# Nanobody substitutions against a luciferase domain-containing protein

Our target is a luciferase domain-containing protein from the Terrabacteria group.

Target sequence: MNDTLLEHIEREVLGWQGVTTGDTGRGGLQFSYGRVELGHLHGSSFADLPFPKKVRDELIGQGLASVHPPLPDSGWVRRKMDGPEDAQAVIELFRMNYDRAKARAERRAALEKE

Starting nanobody, numbered sequentially along its chain: QWQLVESGGGLVQAGGSLRLSCTASGFTFSDYSLGWYRQTAGNEREWVAFINTRGITFYADSVKGRFTISRDNAKNTVYLQMNSLKPEDTAVYYCAAIRFLGGGRVLLLRTYWGQGTPVTVSS

Predicted starting complex, target first:
Amino acid sequence: MNDTLLEHIEREVLGWQGVTTGDTGRGGLQFSYGRVELGHLHGSSFADLPFPKKVRDELIGQGLASVHPPLPDSGWVRRKMDGPEDAQAVIELFRMNYDRAKARAERRAALEKE
Amino acid sequence: QWQLVESGGGLVQAGGSLRLSCTASGFTFSDYSLGWYRQTAGNEREWVAFINTRGITFYADSVKGRFTISRDNAKNTVYLQMNSLKPEDTAVYYCAAIRFLGGGRVLLLRTYWGQGTPVTVSS
């Protein structure tokens, strides 16, 4: 993945309200919303992202992501980052998790106002 | 029915310039990211230049500083200005239109490809 495409992914995801980063300790970058991990990058090579199992199955069935080899029966997926369509796909995968994490936080906040 | 039609290819001397065009119909052009790809015989198609729906551009390292991608949404057209051409730029050049559809729980990739326009750069 060329550096401009990787920088674009990082800037897009970091620009979403409430997203923070952390070091995975393996040369990768983790993105989170609160305590919820949205996913992480392994250098410029691939992204790993956690999903509900049914969403993971649909993504793999559509060819949008692949099995996560360390945890092949989990909701985790892997996406290689080789070109600009991969960059767009990775951003959209992060957005799916961001939207889900944000919706959960909004429901929690609404319940606390009772 | 959608279409992507490339034009502007041909034979040019090394150091010369060409401008490729790709005109689209049958879909909402402004909703798609556009890219130029190239392919030589016996090899996989490789990405050359890309422009997203907000006009942000990306280039393969081999063409940076020599090629410029642009789009004109009013004309449904994406361009590739190729300067300082080298024999290794010889390939069939394809345009592509790419969009991710959906949100929330569903994601779908839509890709349209042109027929290709040959470019030959002689030494």

Every structure and binding effect we discuss is computed rather than measured.

## 1. Leucine 107 to threonine

We begin in the nanobody's CDR3 with leucine 107 to threonine, which is predicted to be strongly deleterious. In the starting design, our baseline, Leu107 rests against the target's Leu64, Glu92 and Met96. With threonine, the nanobody cannot be placed reliably on the target. A shorter, more polar side chain probably covers this largely greasy patch poorly, and we keep leucine.

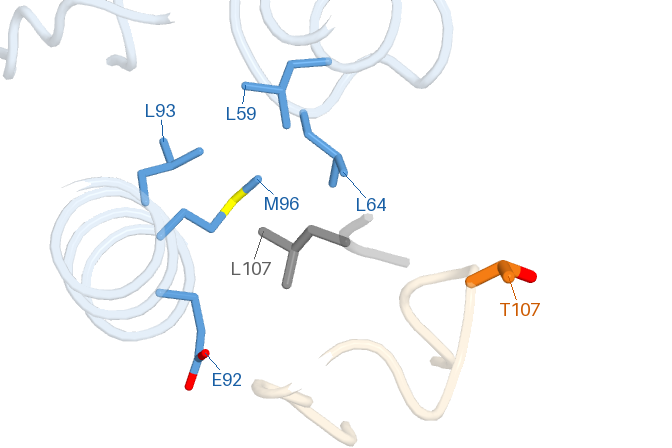
Leucine 107 to threonine, overlaid on the baseline pose, with the old side chain gray, the new one orange, and target residues including Leu64, Glu92 and Met96 blue. Dashes in these pictures mark polar contacts in a single prediction; some don't hold up in repeat predictions, and the text doesn't count them.

## 2. Isoleucine 56 to glutamine

In CDR2, changing isoleucine 56 to glutamine is expected to reduce affinity sharply. Ile56 only grazes the target's His8, yet the mutant has no dependable binding geometry. So light a contact does not explain so large an effect. The baseline stays as it is.

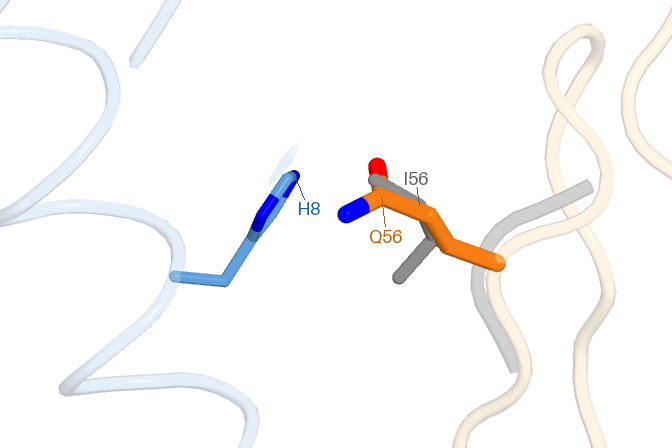
Isoleucine 56 to glutamine, overlaid on the baseline pose beside target His8.

## 3. Leucine 108 to isoleucine

Back in CDR3, leucine 108 to isoleucine is predicted to stabilize the complex. Leu108 brushes the target's Gln62 and Leu64, while Ile108 makes no lasting contact with the target, so the contacts do not account for the gain. Perhaps branching closer to the backbone favors a useful loop shape. Ile108 joins the baseline.

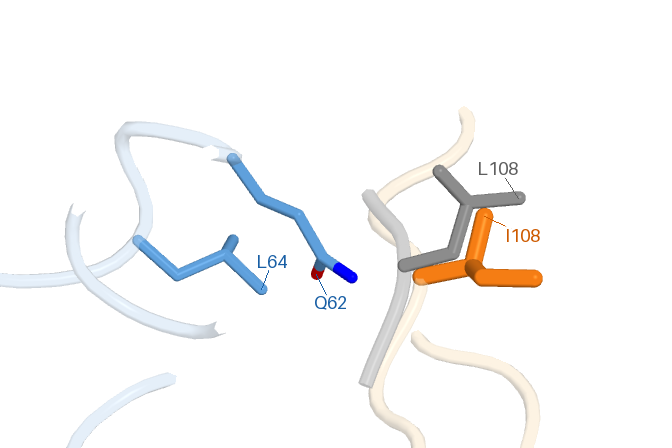
Leucine 108 to isoleucine, with target Gln62 and Leu64.

## 4. Phenylalanine 100 to arginine

What about phenylalanine 100 to arginine, also in CDR3? This substitution is predicted to destabilize the complex severely. Phe100 lies along a target helix, over Gln88, Ala89 and Glu92, and the mutant yields no convincing arrangement. You might expect arginine to suit the nearby glutamate, but the site seems to need a flat, nonpolar ring over the small alanine. Phenylalanine stays.

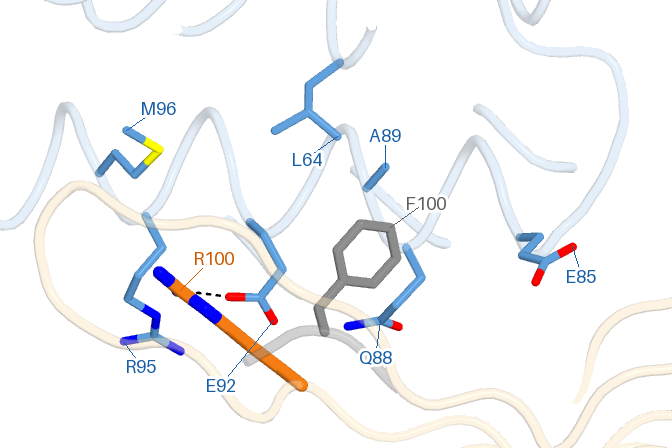
Phenylalanine 100 to arginine, among target residues including Gln88, Ala89 and Glu92.

## 5. Tyrosine 59 to phenylalanine

Changing tyrosine 59 to phenylalanine in CDR2 is expected to reduce affinity. Tyr59 makes a backbone hydrogen bond with the target's Asn2, whereas Phe59 simply leans on that residue. The binder's Thr57 gains a hydrogen bond to Asn2, but its Trp47 loses target Leu5 and its Phe58 loses target Thr4. Since a backbone bond need not involve the missing hydroxyl, the cost may come from a shift in how this region sits. We leave this mutant behind.

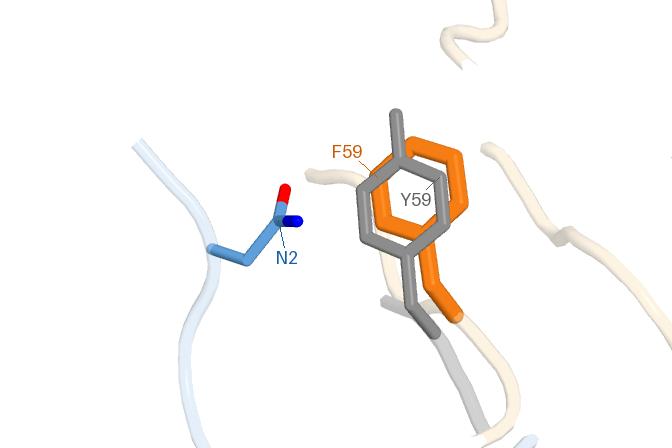
Tyrosine 59 to phenylalanine, beside target Asn2.

## 6. Arginine 54 to tyrosine

Our next CDR2 mutant, arginine 54 to tyrosine, is predicted to be highly deleterious. Arg54 forms a salt bridge with Glu12 on the target's N-terminal helix. With tyrosine, the placement of the whole nanobody becomes uncertain. A neutral ring cannot supply that charge pairing, which plausibly anchors this side of the interface, so we retain arginine.

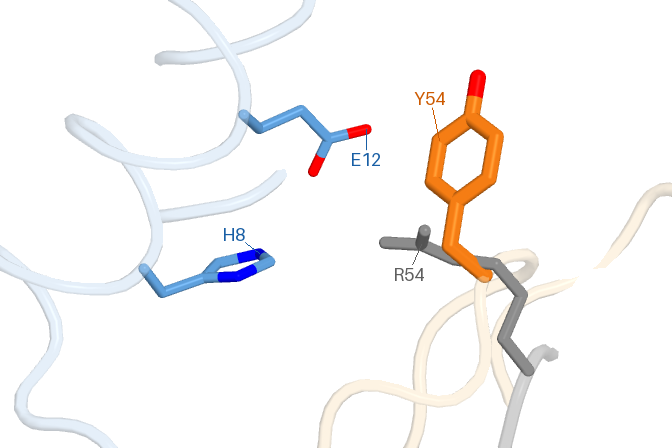
Arginine 54 to tyrosine, with target His8 and Glu12.

## 7. Phenylalanine 58 to leucine

Now take phenylalanine 58 to leucine, a CDR2 substitution expected to reduce affinity greatly. Phe58 nestles against the target's Thr4, Leu5 and His8, while Leu58 touches Asp3 instead. The binder's Trp47 also loses target Leu5, and its Tyr59 loses the backbone bond to target Asn2. New packing between binder Tyr37 and target Glu85 does not make up for this. Leucine is hydrophobic, but apparently lacks the breadth to span this junction of loop and helix. The baseline keeps its ring.

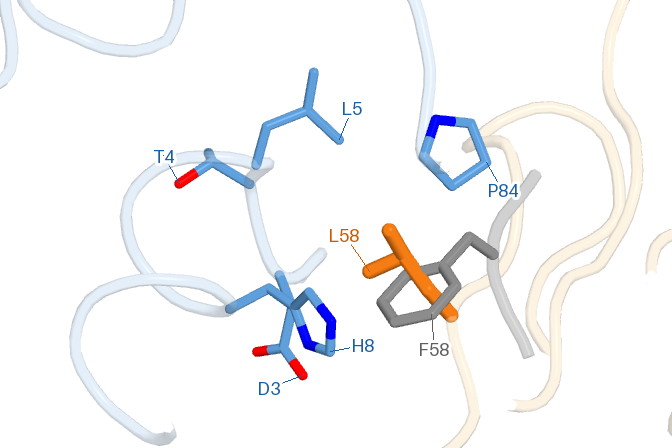
Phenylalanine 58 to leucine, with target Asp3, Thr4, Leu5, His8 and Pro84.

## 8. Phenylalanine 100 to tyrosine

We return to CDR3 for phenylalanine 100 to tyrosine, which is predicted to destabilize the complex greatly. In place of Phe100's fit against target Gln88, Ala89 and Glu92, we get no trustworthy binding mode. The only addition is a hydroxyl, which may crowd the site or be buried without a good hydrogen-bonding partner. We stay with Phe100.

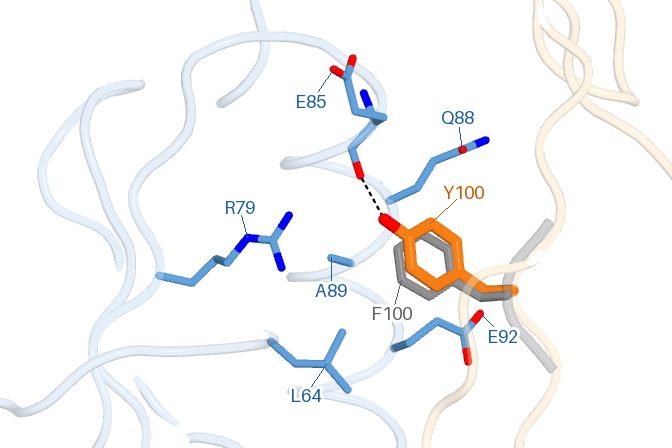
Phenylalanine 100 to tyrosine, among target residues including Glu85, Gln88, Ala89 and Glu92.

## 9. Glycine 102 to arginine

A little further along CDR3, glycine 102 to arginine is expected to enhance affinity. Glycine has no persistent contact here. Arg102 reaches the target helix, forms salt bridges with Glu92 and Asp99, and lies against Arg95 and Met96. The target's Arg95 brings a like charge close, but the flanking acids appear to outweigh that repulsion.

The neighbors gain contacts too: binder Phe100 now touches target Glu85, and binder Leu107 reaches target Leu93. We carry Arg102 forward alongside Ile108.

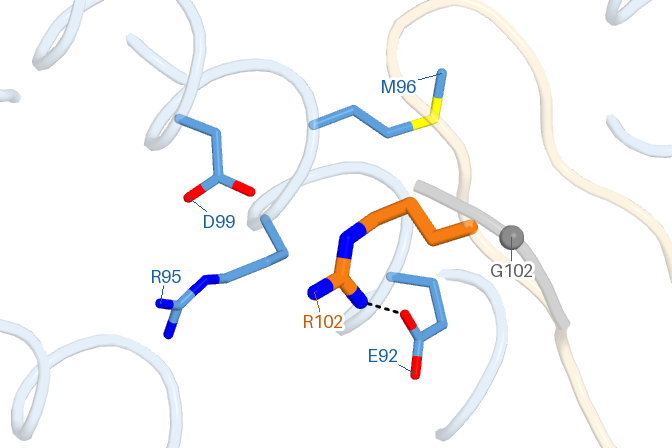
Glycine 102 to arginine, with target Glu92, Arg95, Met96 and Asp99.

## 10. Leucine 107 to glutamate

On this baseline, leucine 107 to glutamate is predicted to be severely deleterious. The CDR3 leucine sits among target Leu64, Glu92, Leu93 and Met96, and the mutant finds no well-defined position. Glutamate would put a negative charge against nonpolar side chains and next to another acid, both probably costly. Leucine remains.

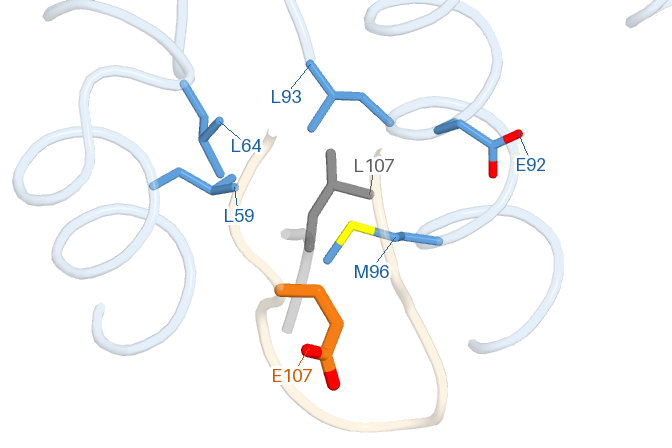
Leucine 107 to glutamate, with target Leu59, Leu64, Glu92, Leu93 and Met96.

## 11. Phenylalanine 58 to isoleucine

In CDR2, phenylalanine 58 to isoleucine is predicted to destabilize the complex markedly. Ile58 still touches target Leu5 and His8 but gives up Thr4. Binder Tyr59 loses its backbone bond to target Asn2, and binder Phe100 loses target Glu85.

There are new contacts: the binder's Tyr37 and Asn52 hydrogen-bond to target Glu85 and Glu12, respectively, and its Ile56 meets target Arg11. Still, neither isoleucine nor leucine replaces phenylalanine, which suggests that the broad aromatic face matters. We keep Phe58.

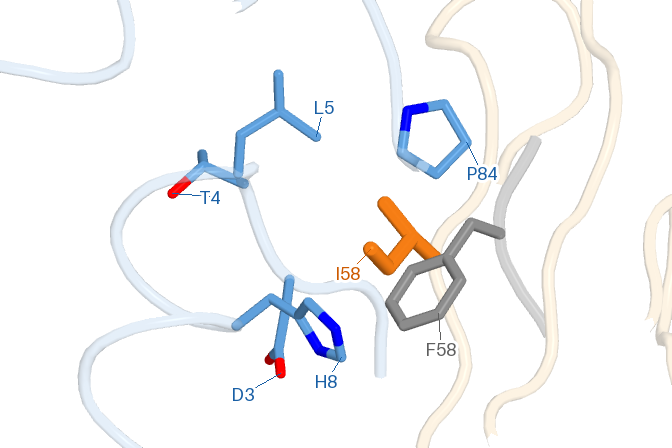
Phenylalanine 58 to isoleucine, among target residues including Thr4, Leu5 and His8.

## 12. Tyrosine 59 to phenylalanine

Here is tyrosine 59 to phenylalanine again, now with Arg102 in the binder, and it is predicted to be neutral. This time the backbone hydrogen bond to target Asn2 survives. Around target Glu85, binder Tyr37 gains a hydrogen bond while binder Phe100 loses contact. Taken together, the two results suggest that the backbone's position matters more than the hydroxyl itself. The baseline retains tyrosine.

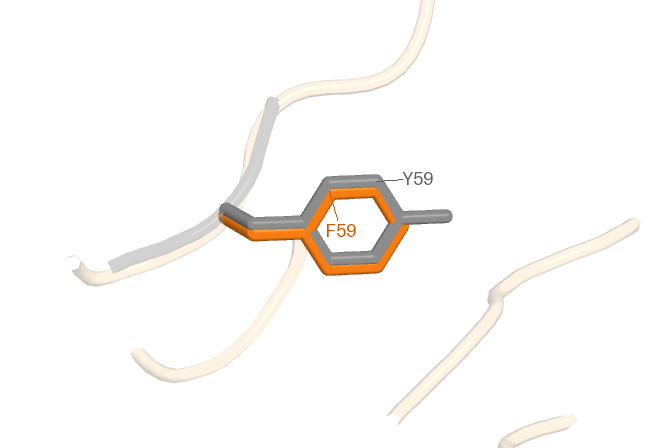
Tyrosine 59 to phenylalanine, with no target residue near enough to be drawn.

## 13. Phenylalanine 50 to asparagine

At the start of CDR2, we change phenylalanine 50 to asparagine. This is expected to reduce affinity drastically. Phe50 presses against the target's Pro84, and without it no clear docking emerges. Aromatic rings pair well with proline, and a small, polar amide probably cannot provide the same nonpolar cover. We set this mutant aside.

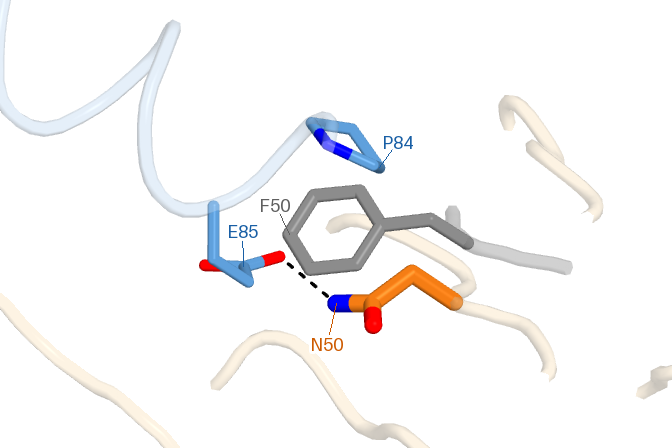
Phenylalanine 50 to asparagine, with target Pro84 and Glu85.

## 14. Arginine 102 to tyrosine

Changing arginine 102 to tyrosine in CDR3 is predicted to be strongly deleterious. Tyrosine still lies against target Arg95 and Met96, but the salt bridges to Glu92 and Asp99 disappear. Binder Phe100 and Arg105 also lose target Glu85 and Val55, respectively, although binder Tyr37 gains a hydrogen bond to Glu85. Because the local packing survives, we can infer that charge supplies much of arginine's value. Arg102 stays.

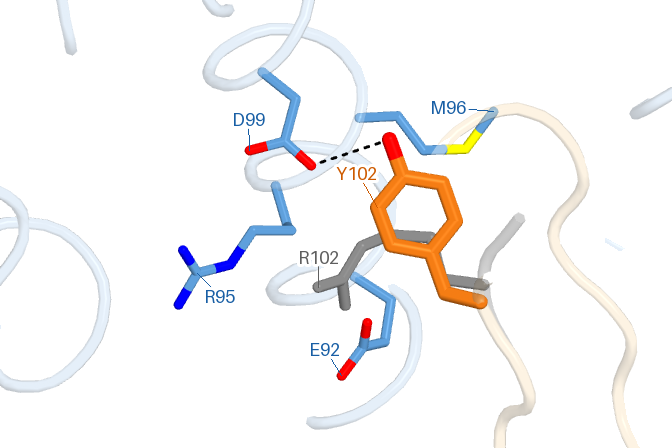
Arginine 102 to tyrosine, with target Glu92, Arg95, Met96 and Asp99.

## 15. Leucine 107 to arginine

How does leucine 107 to arginine fare? This CDR3 substitution is expected to reduce affinity steeply. Leucine's contacts with target Leu64, Glu92, Leu93 and Met96 give way to an unreliable model of the complex. Arginine could in principle pair with that glutamate, but threonine and both charges now point the same way: this patch seems to want a nonpolar side chain. We hold on to leucine.

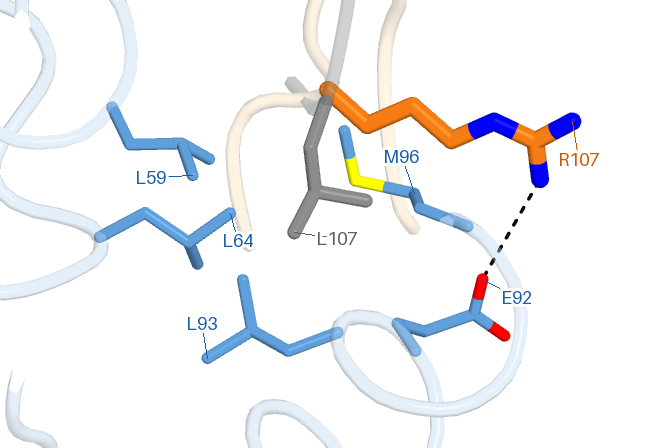
Leucine 107 to arginine, with target Leu59, Leu64, Glu92, Leu93 and Met96.

## 16. Threonine 111 to lysine

Toward the end of CDR3, threonine 111 to lysine is predicted to be beneficial. Thr111 scarcely reaches the target's Glu85, whereas Lys111 runs alongside it and forms a salt bridge. Lysine's length and positive charge seem well matched to this acid. Elsewhere, binder Phe58 gains contact with target Pro84. Lys111 enters the baseline.

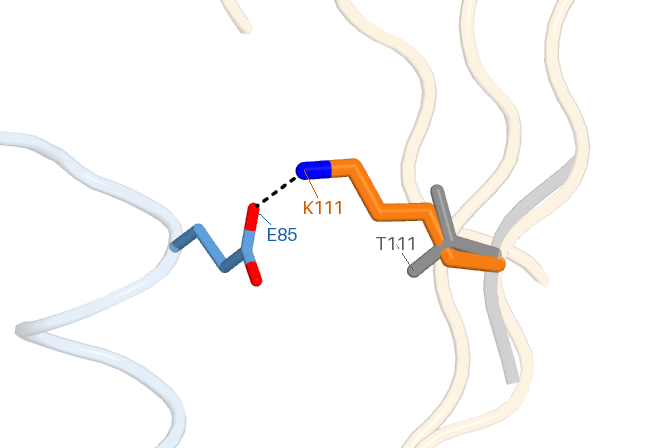
Threonine 111 to lysine, beside target Glu85.

## 17. Phenylalanine 100 to tryptophan

Staying in CDR3, phenylalanine 100 to tryptophan is predicted to destabilize the complex. Trp100 keeps target Gln88, Ala89 and Glu92 but trades Glu85 for Leu64, while the binder's Tyr37 and Phe50 pick up contacts with Glu85. The penalty is milder than for arginine or tyrosine, though on a different baseline. The larger ring probably preserves much of the packing while fitting less comfortably. We keep phenylalanine.

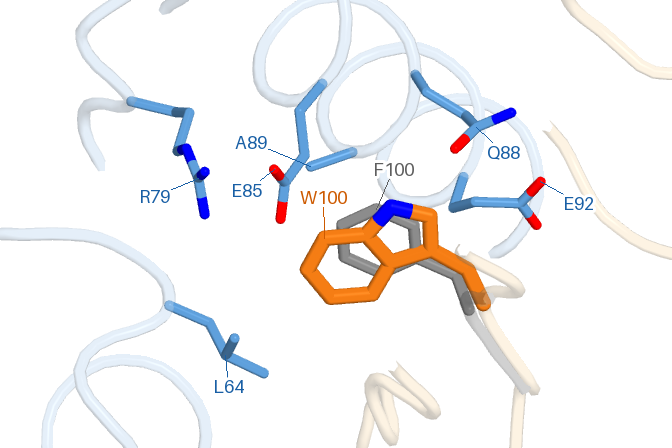
Phenylalanine 100 to tryptophan, among target residues including Leu64, Glu85, Gln88, Ala89 and Glu92.

## What this target wants from a binder

The best design combines leucine 108 to isoleucine, glycine 102 to arginine and threonine 111 to lysine. Together, these substitutions are expected to enhance affinity greatly over the start, and the interface is modelled with confidence.

Final sequence: QWQLVESGGGLVQAGGSLRLSCTASGFTFSDYSLGWYRQTAGNEREWVAFINTRGITFYADSVKGRFTISRDNAKNTVYLQMNSLKPEDTAVYYCAAIRFLRGGRVLILRKYWGQGTPVTVSS

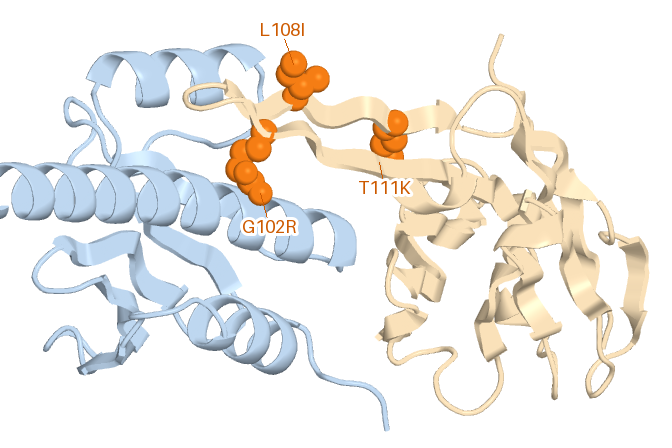
The whole final complex, with the target pale blue, the binder pale orange, and side chains that differ from the start as orange spheres.

The predictions favor nonpolar side chains of particular shapes. On the binder, that means Phe50 against target Pro84, Phe58 against target Leu5 and His8, Phe100 over the target helix around Ala89, and Leu107 against target Leu64 and Leu93.

Around these, they favor positive charges that reach the target's acids: binder Arg54 to Glu12, Arg102 to Glu92 and Asp99, and Lys111 to Glu85. They also prefer isoleucine at binder positions 56 and 108, for reasons the contacts leave open, and offer no reason to replace Tyr59.

As for what to avoid, the predictions argue against polar or charged side chains at binder position 107, a small amide at 50, aliphatic replacements at 58, and tyrosine in place of the salt-bridging arginines. At position 100, even the other large aromatics are predicted to bind less well than phenylalanine.